Client: The target is a bacterial addiction module protein, with a tryptophan in one of the helices facing my nanobody.

Target: MAHLDWSHYPTNELKLVYSTLHAQLTLEPELMDSELMADLQTHLQKAAKADGVDVSTHSQWAAWLNDR

Starting nanobody: QVQLQESGGGLVQAGGSLRLSCAASGRIFNINNMGWYRQAPGKERELVATIAFDGVAIYADSVRGRFTIARDNAKNTVYLQMNSLNPEDTAVYYCNARVVLDDDPRLYRYWGQGTQVTVSS

Here is the predicted structure of the unmutated complex.
């Protein structure tokens, strides 16, 4: 798959979409296999790392996602 | 590429416990989810447990309440704590990971070589 360009969308919109889909993982486990969701997560983690967030720490990652 | 190394399998009596580990190494940007599958002789490989990057876990009904999956994102390692083991749990256990490689946005699937768990009566 060619690169997706997430920069057309505000970061806070992307955080909301990601968090909404993630909240559904136990009801829709096939989301764990979604390339789109994985690509969105990767994009957001790059942005969080650029803001100095340790994304390997769940509390820091969650706080960054909720800062919208 | 990515390599998955399992450890912790072995022989245990019914009612006992084992802890499996699987460490991922290679050109990893992130690991979207990690998990464990198992295959007993003559049966299809089945999901045991899987865990997302930020801790959401899904368990097969047959292991719920007895097995606990956890991950350490700093070490790219997943653990499976198996309690109250019974002979029906005897199988080869395979680590599985869904990985995004450095500079590649695609989601790749990797498997470990498997570790034998044998539960005797």
């Amino acid at each position: 798959m060619a690169h997706l360009d997430w920069s057309h969308y505000p970061t806070n919109e992307l955080k909301l979409v990601y968090s909404t889909l993630h909240a559904q993982l136990t009801l829709e486990p096939e989301l764990m296999d979604s390339e789109l969701m994985a690509d969105l997560q990767t994009h957001l983690q790059k942005a969080a790392k650029a803001d100095g967030v340790d994304v390997s720490t769940h509390s820091q990652w969650a706080a960054w996602l909720n800062d919208r | 590429q990515v390599q998955l190394q399992e450890s912790g399998g072995g022989l245990v009596q019914a009612g006992g416990s084992l802890r499996l580990s699987c460490a991922a190494s290679g050109r990893i940007f992130n690991i979207n989810n990690m998990g464990w599958y198992r295959q007993a002789p003559g049966k299809e490989r089945e999901l045991v447990a899987t865990i997302a990057f930020d801790g959401v876990a899904i368990y097969a009904d047959s292991v719920r309440g007895r097995f606990t999956i956890a991950r350490d994102n700093a070490k790219n390692t997943v653990y499976l704590q198996m309690n109250s083991l019974n002979p029906e749990d005897t199988a080869v256990y395979y680590c599985n990971a869904r990985v995004v490689l450095d500079d590649d946005p695609r989601l790749y699937r990797y498997w470990g070589q498997g570790t034998q768990v044998t539960v005797s009566s």

Consultant: That is W61, numbering sequentially along each chain, for the nanobody too. The structures and effects I describe come from a structural model: they are likely, but nobody has verified them.

Client: What does F53L do in the binder's CDR2?

Consultant: Predicted binding is much weaker. The phenylalanine rests against the target's Q45, V55 and W61, whereas the leucine mutant has no reliable pose. A smaller, nonaromatic side chain probably fills that space poorly.

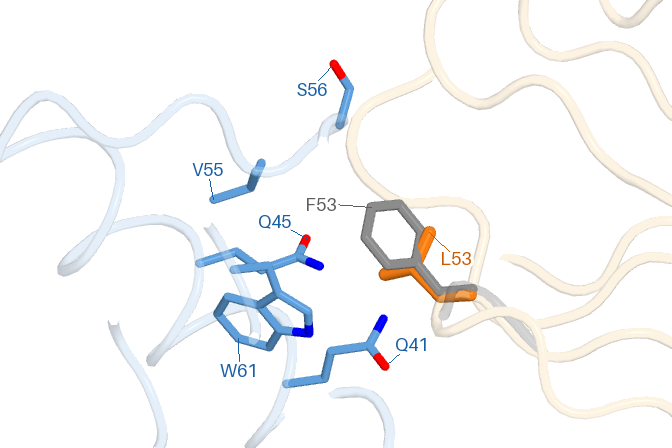
F53L near target Q45, V55 and W61, with the old side chain gray, the new one orange and target residues blue. Dashes in these pictures mark polar contacts in a single prediction; the text follows the consensus of the predictions, so the two can differ.

Client: And P105F, in CDR3?

Consultant: It is predicted to stabilize the complex, giving the best design so far. Proline touches target H3, while phenylalanine lies against K46, where the lysine's hydrocarbon stem can suit a ring. Elsewhere, binder R98 trades its salt bridge with target D33 for a hydrogen bond to the M32 backbone.

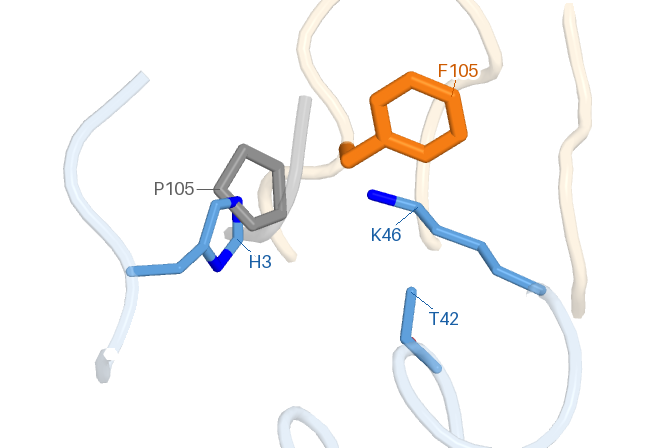
P105F with target H3, T42 and K46.

Client: Suppose we add N30F, A52Y, F53Y and I58L.

Consultant: Predicted binding is much stronger, and all four carry forward. The pose shifts. In CDR1, position 30 gives up a hydrogen bond to target Q45 to nestle against H58 and W61. Y53 meets that same pair and hydrogen-bonds to W61. Position 52 moves from target M32 to H22 and L25, while L58 covers L25, T26 and P29. Aromatic and hydrophobic packing plausibly explains the gain, but no single change can take the credit.

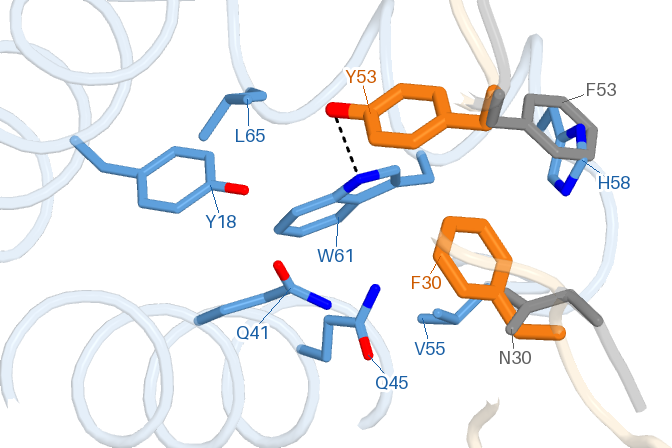
F53Y and N30F among target Q45, V55, H58 and W61.

Client: What about F30L, V100S, D103Q and F105Y on that design?

Consultant: Together they are predicted to destabilize the complex greatly. L30 loses the ring's contacts with target H58 and W61, and Q103 replaces a salt bridge to K49 with a hydrogen bond. Position 100 hardly engages either way. Y105 keeps what F105 has in this pose: a backbone hydrogen bond to T42 and packing against T42, Q45, K46, K49 and V55. I suspect the lost ring and charge.

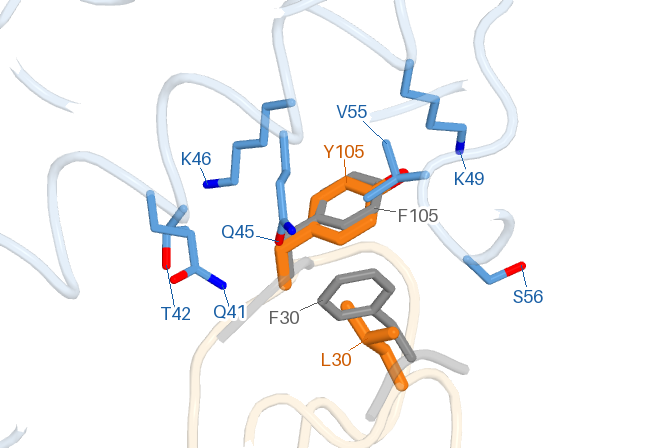
F105Y and F30L with target T42, Q45, K46, K49 and V55.

Client: How do F29L, V99I, D103E and R109K fare?

Consultant: Predicted binding is stronger, so this mutant becomes the best design so far. L29 keeps target S56 but lets go of V55, E103 preserves the K49 salt bridge, and position 99 still has no lasting contact. K109 only grazes D33, whose salt bridge passes from binder R109 to R98. These modest differences don't clearly explain the gain.

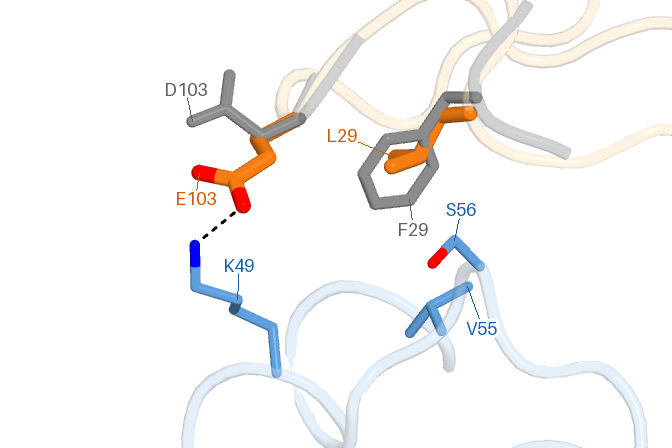
F29L and D103E beside target K49, V55 and S56.

Client: What happens with F105L?

Consultant: The change is predicted to destabilize the complex, so F105 stays. Leucine retains the backbone hydrogen bond to target T42 but no longer packs against T42 or K49. The broader ring seems to cover this helix better.

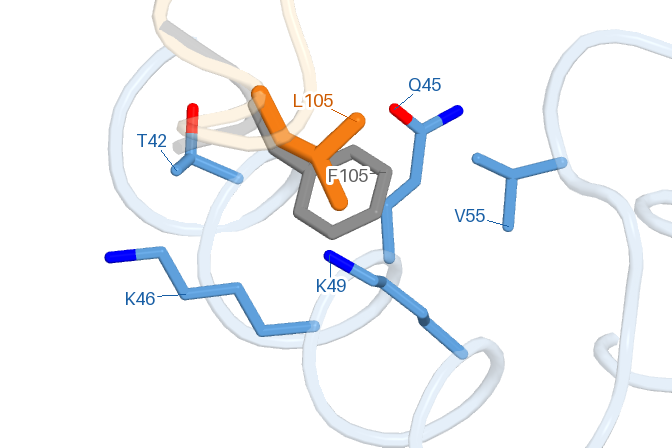
F105L against target T42, Q45, K46, K49 and V55.

Client: And L58K in the binder?

Consultant: Predicted binding falls sharply. Leucine sits on target L25, T26 and P29, and with lysine the model finds no dependable pose. That largely nonpolar patch probably offers little to compensate a charge.

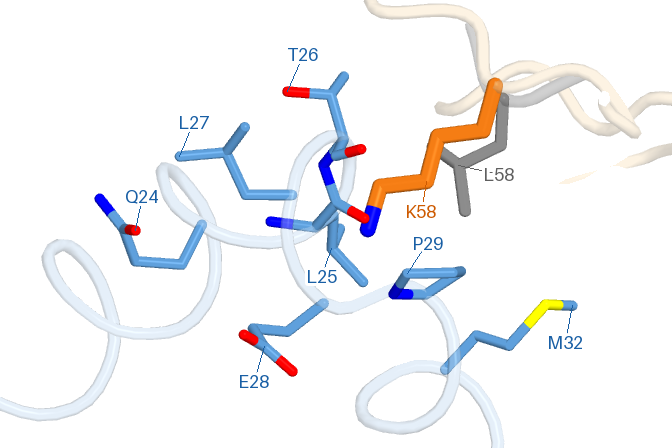
L58K near target L25, T26 and P29.

Client: Take Y52F, Y53S, L58W and L107F together.

Consultant: Predicted binding is weaker than for the best design so far. F52 leaves target H22 for L25, T26 and M32. S53 hydrogen-bonds to H22 but abandons H58 and W61, W58 loses L25, and position 107 still touches A38. Losing the tyrosine beside W61 may be costly, though this mutant can't isolate that.

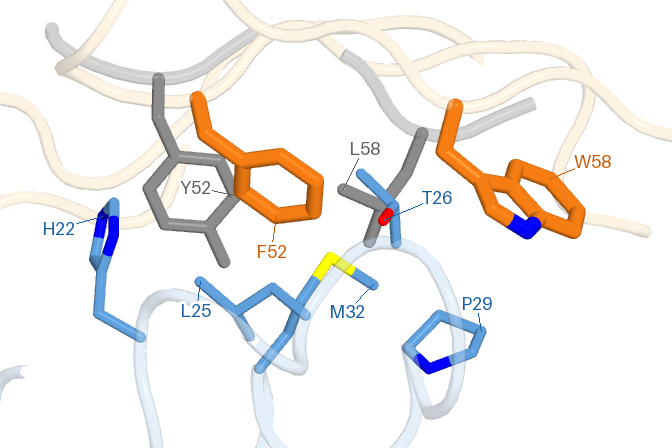
L58W and Y52F with target H22, L25, T26, P29 and M32.

Client: What about Y52K alone?

Consultant: It is predicted to destabilize the complex severely. Tyrosine leans on target H22 and L25, while the lysine mutant has no trustworthy pose. A flexible, charged chain is presumably a poor substitute for a flat ring there.

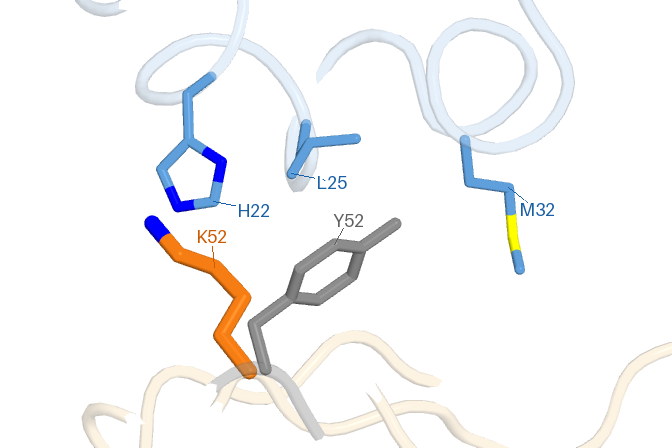
Y52K beside target H22, L25 and M32.

Client: How about F30L, Y53F, D54E and R98G?

Consultant: Much weaker binding is predicted, with no convincing pose. The changes remove the F30 ring, the hydroxyl of Y53, which hydrogen-bonds to target W61, and the arginine paired with D33. They also lengthen the aspartate that hydrogen-bonds to H22. Any of these could contribute.

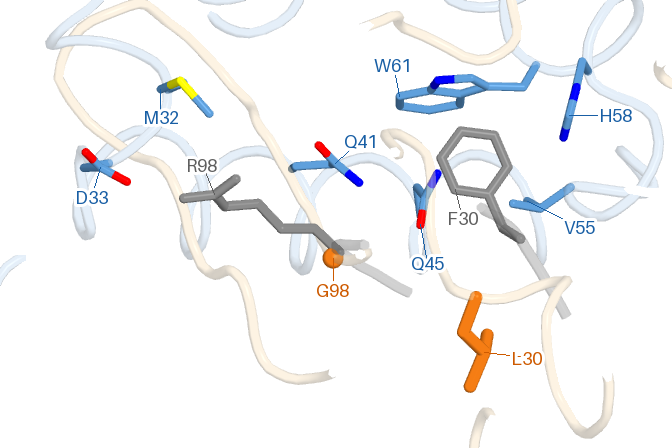
F30L and R98G with target M32, D33, V55, H58 and W61.

Client: And L29I, Y52F, L58S and E103R?

Consultant: These are predicted to destabilize the complex heavily, and the pose is uncertain. The original residues touch target S56, the stretch from H22 to P29, and K49. Serine offers less hydrophobic surface than leucine, and arginine puts a positive charge where an acid pairs with K49. Both are plausible causes.

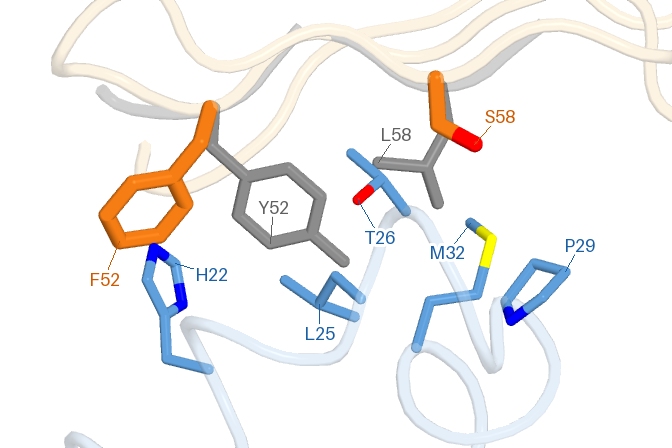
Y52F and L58S near target H22, L25, T26 and P29.

Client: What does R98Y do?

Consultant: Predicted binding is far weaker. Tyrosine touches target M32 and hydrogen-bonds to D33, but cannot form arginine's salt bridge. Binder K109 picks up a salt bridge to D33, apparently without making up the loss.

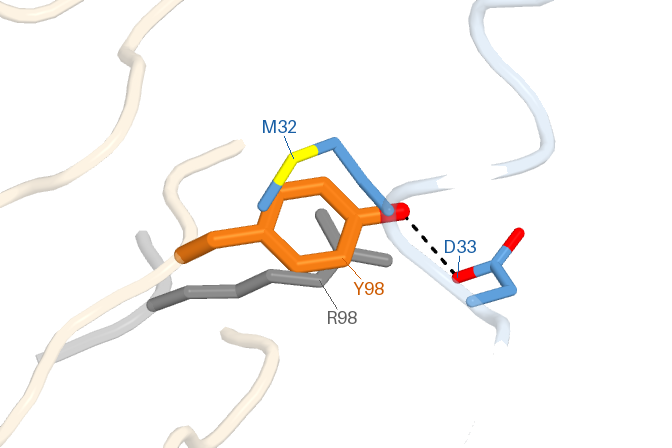
R98Y with target M32 and D33.

Client: And F30S?

Consultant: A large destabilization is predicted. Serine hydrogen-bonds to target Q45, as the starting asparagine does, but forfeits the packing against V55, H58 and W61. As a lone change, it is good evidence that this pose depends on the ring at 30.

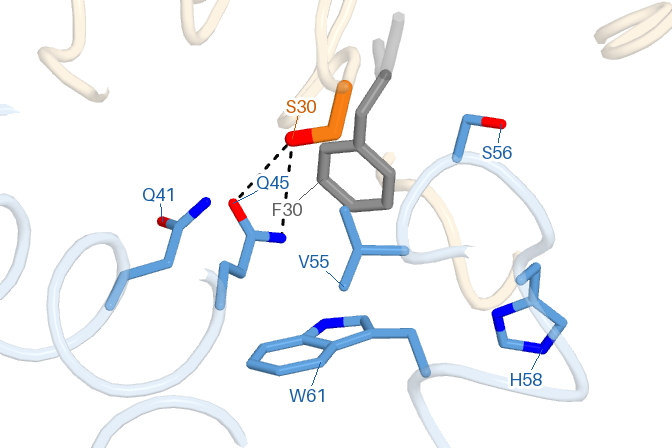
F30S among target Q45, V55, H58 and W61.

Client: What about L107F by itself?

Consultant: Predicted binding drops steeply. The ring extends leucine's contact with target A38 to Q41 and T42, yet binder L29 loses S56 and E103 loses its packing on K49. The extra bulk may unsettle the fit, so more local contact need not help.

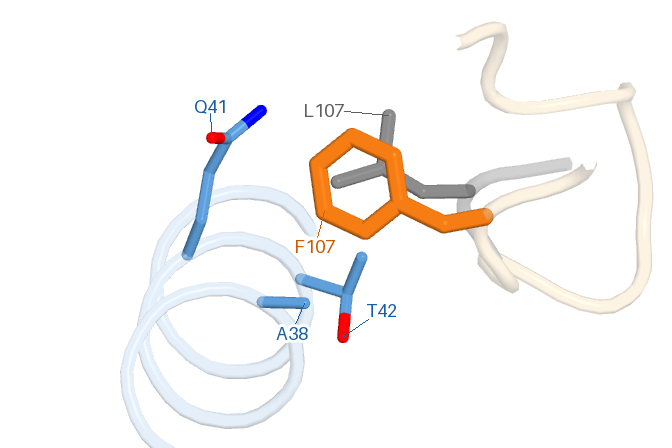
L107F beside target A38, Q41 and T42.

Client: Suppose we make L29I, I31L, A57L and L107V.

Consultant: Predicted binding is essentially unchanged, and the best design so far stands. I29 now only brushes target V55 and S56, while positions 31 and 57 still skim H58 and T26. V107 keeps A38 and adds Q41. These aliphatic swaps appear tolerated, at least together.

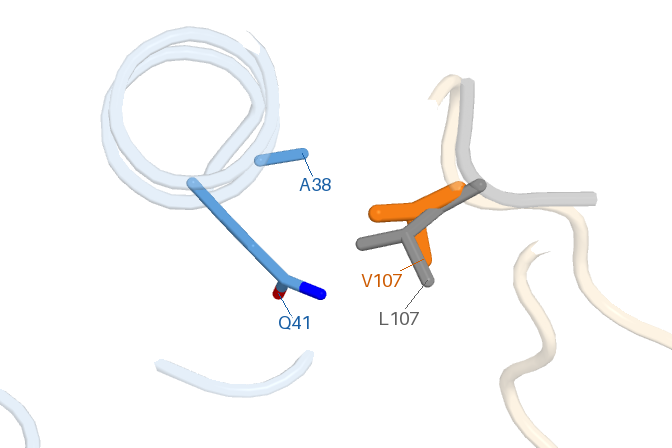
L107V with target A38 and Q41.

Client: What of L29Y, D54E, V56P and L58R?

Consultant: The set is predicted to destabilize the complex markedly, leaving no credible pose. L29 touches target S56, D54 hydrogen-bonds to H22, and V56 is peripheral. Arginine brings a charge to leucine's place on L25, T26 and P29, echoing L58K, though proline could also distort the loop.

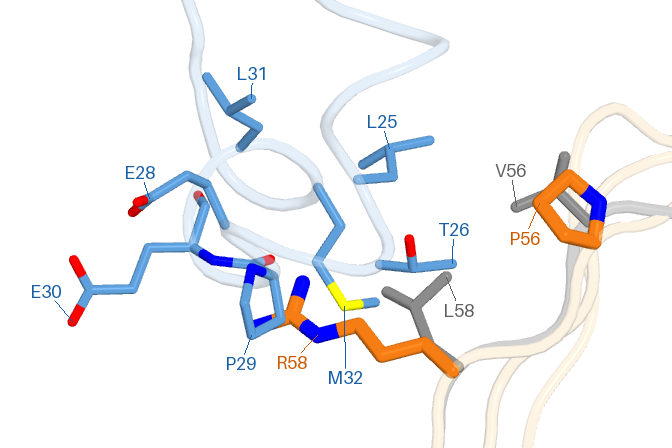
L58R and V56P near target L25, T26, P29 and M32.

Client: And A57S, E103Y, R106K and L107F?

Consultant: Predicted binding is again much weaker, and no pose is dependable. A57 and R106 scarcely reach target T26 and T42. Likelier causes are the loss of the acid facing K49 and the ring at 107, by A38, which is unfavorable alone.

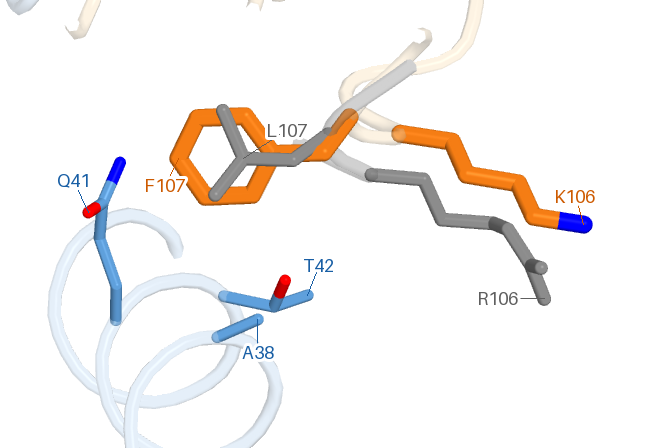
L107F and R106K beside target A38, Q41 and T42.

Client: Which design is best overall?

Consultant: The one combining P105F, N30F, A52Y, F53Y, I58L, F29L, V99I, D103E and R109K. Its predicted binding is much stronger than the starting design's, and its modelled interface is confident.

Final nanobody: QVQLQESGGGLVQAGGSLRLSCAASGRILFINNMGWYRQAPGKERELVATIYYDGVALYADSVRGRFTIARDNAKNTVYLQMNSLNPEDTAVYYCNARIVLDEDFRLYKYWGQGTQVTVSS

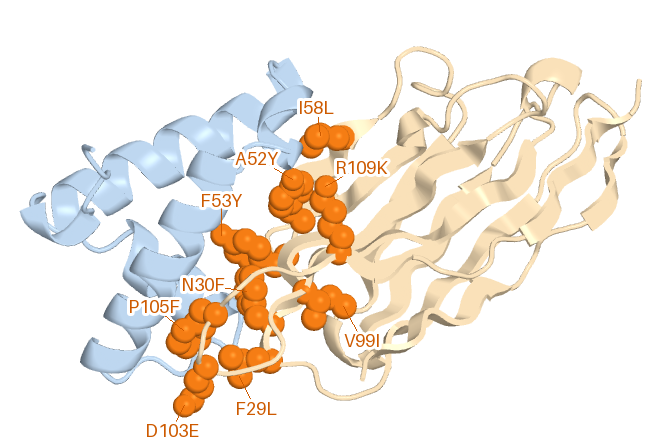
The whole final complex, with the target pale blue, the binder pale orange and side chains that differ from the start as orange spheres.

Client: So what does this target want from a binder?

Consultant: The predictions favor aromatic rings at binder positions 30 and 53 against target H58 and W61, another at 52 on H22 and L25, and phenylalanine at 105 along the helix from T42 to K49. They favor leucine at 58 over L25, T26 and P29, and a modest aliphatic residue at 107 by A38. Arginine at 98 suits target D33. An acid at 103 facing K49 and aspartate at 54 facing H22 also look worth keeping, though neither is changed alone. The predictions argue against shrinking the rings, placing positive charge at 52 or 58, breaking the salt bridges, or crowding position 107.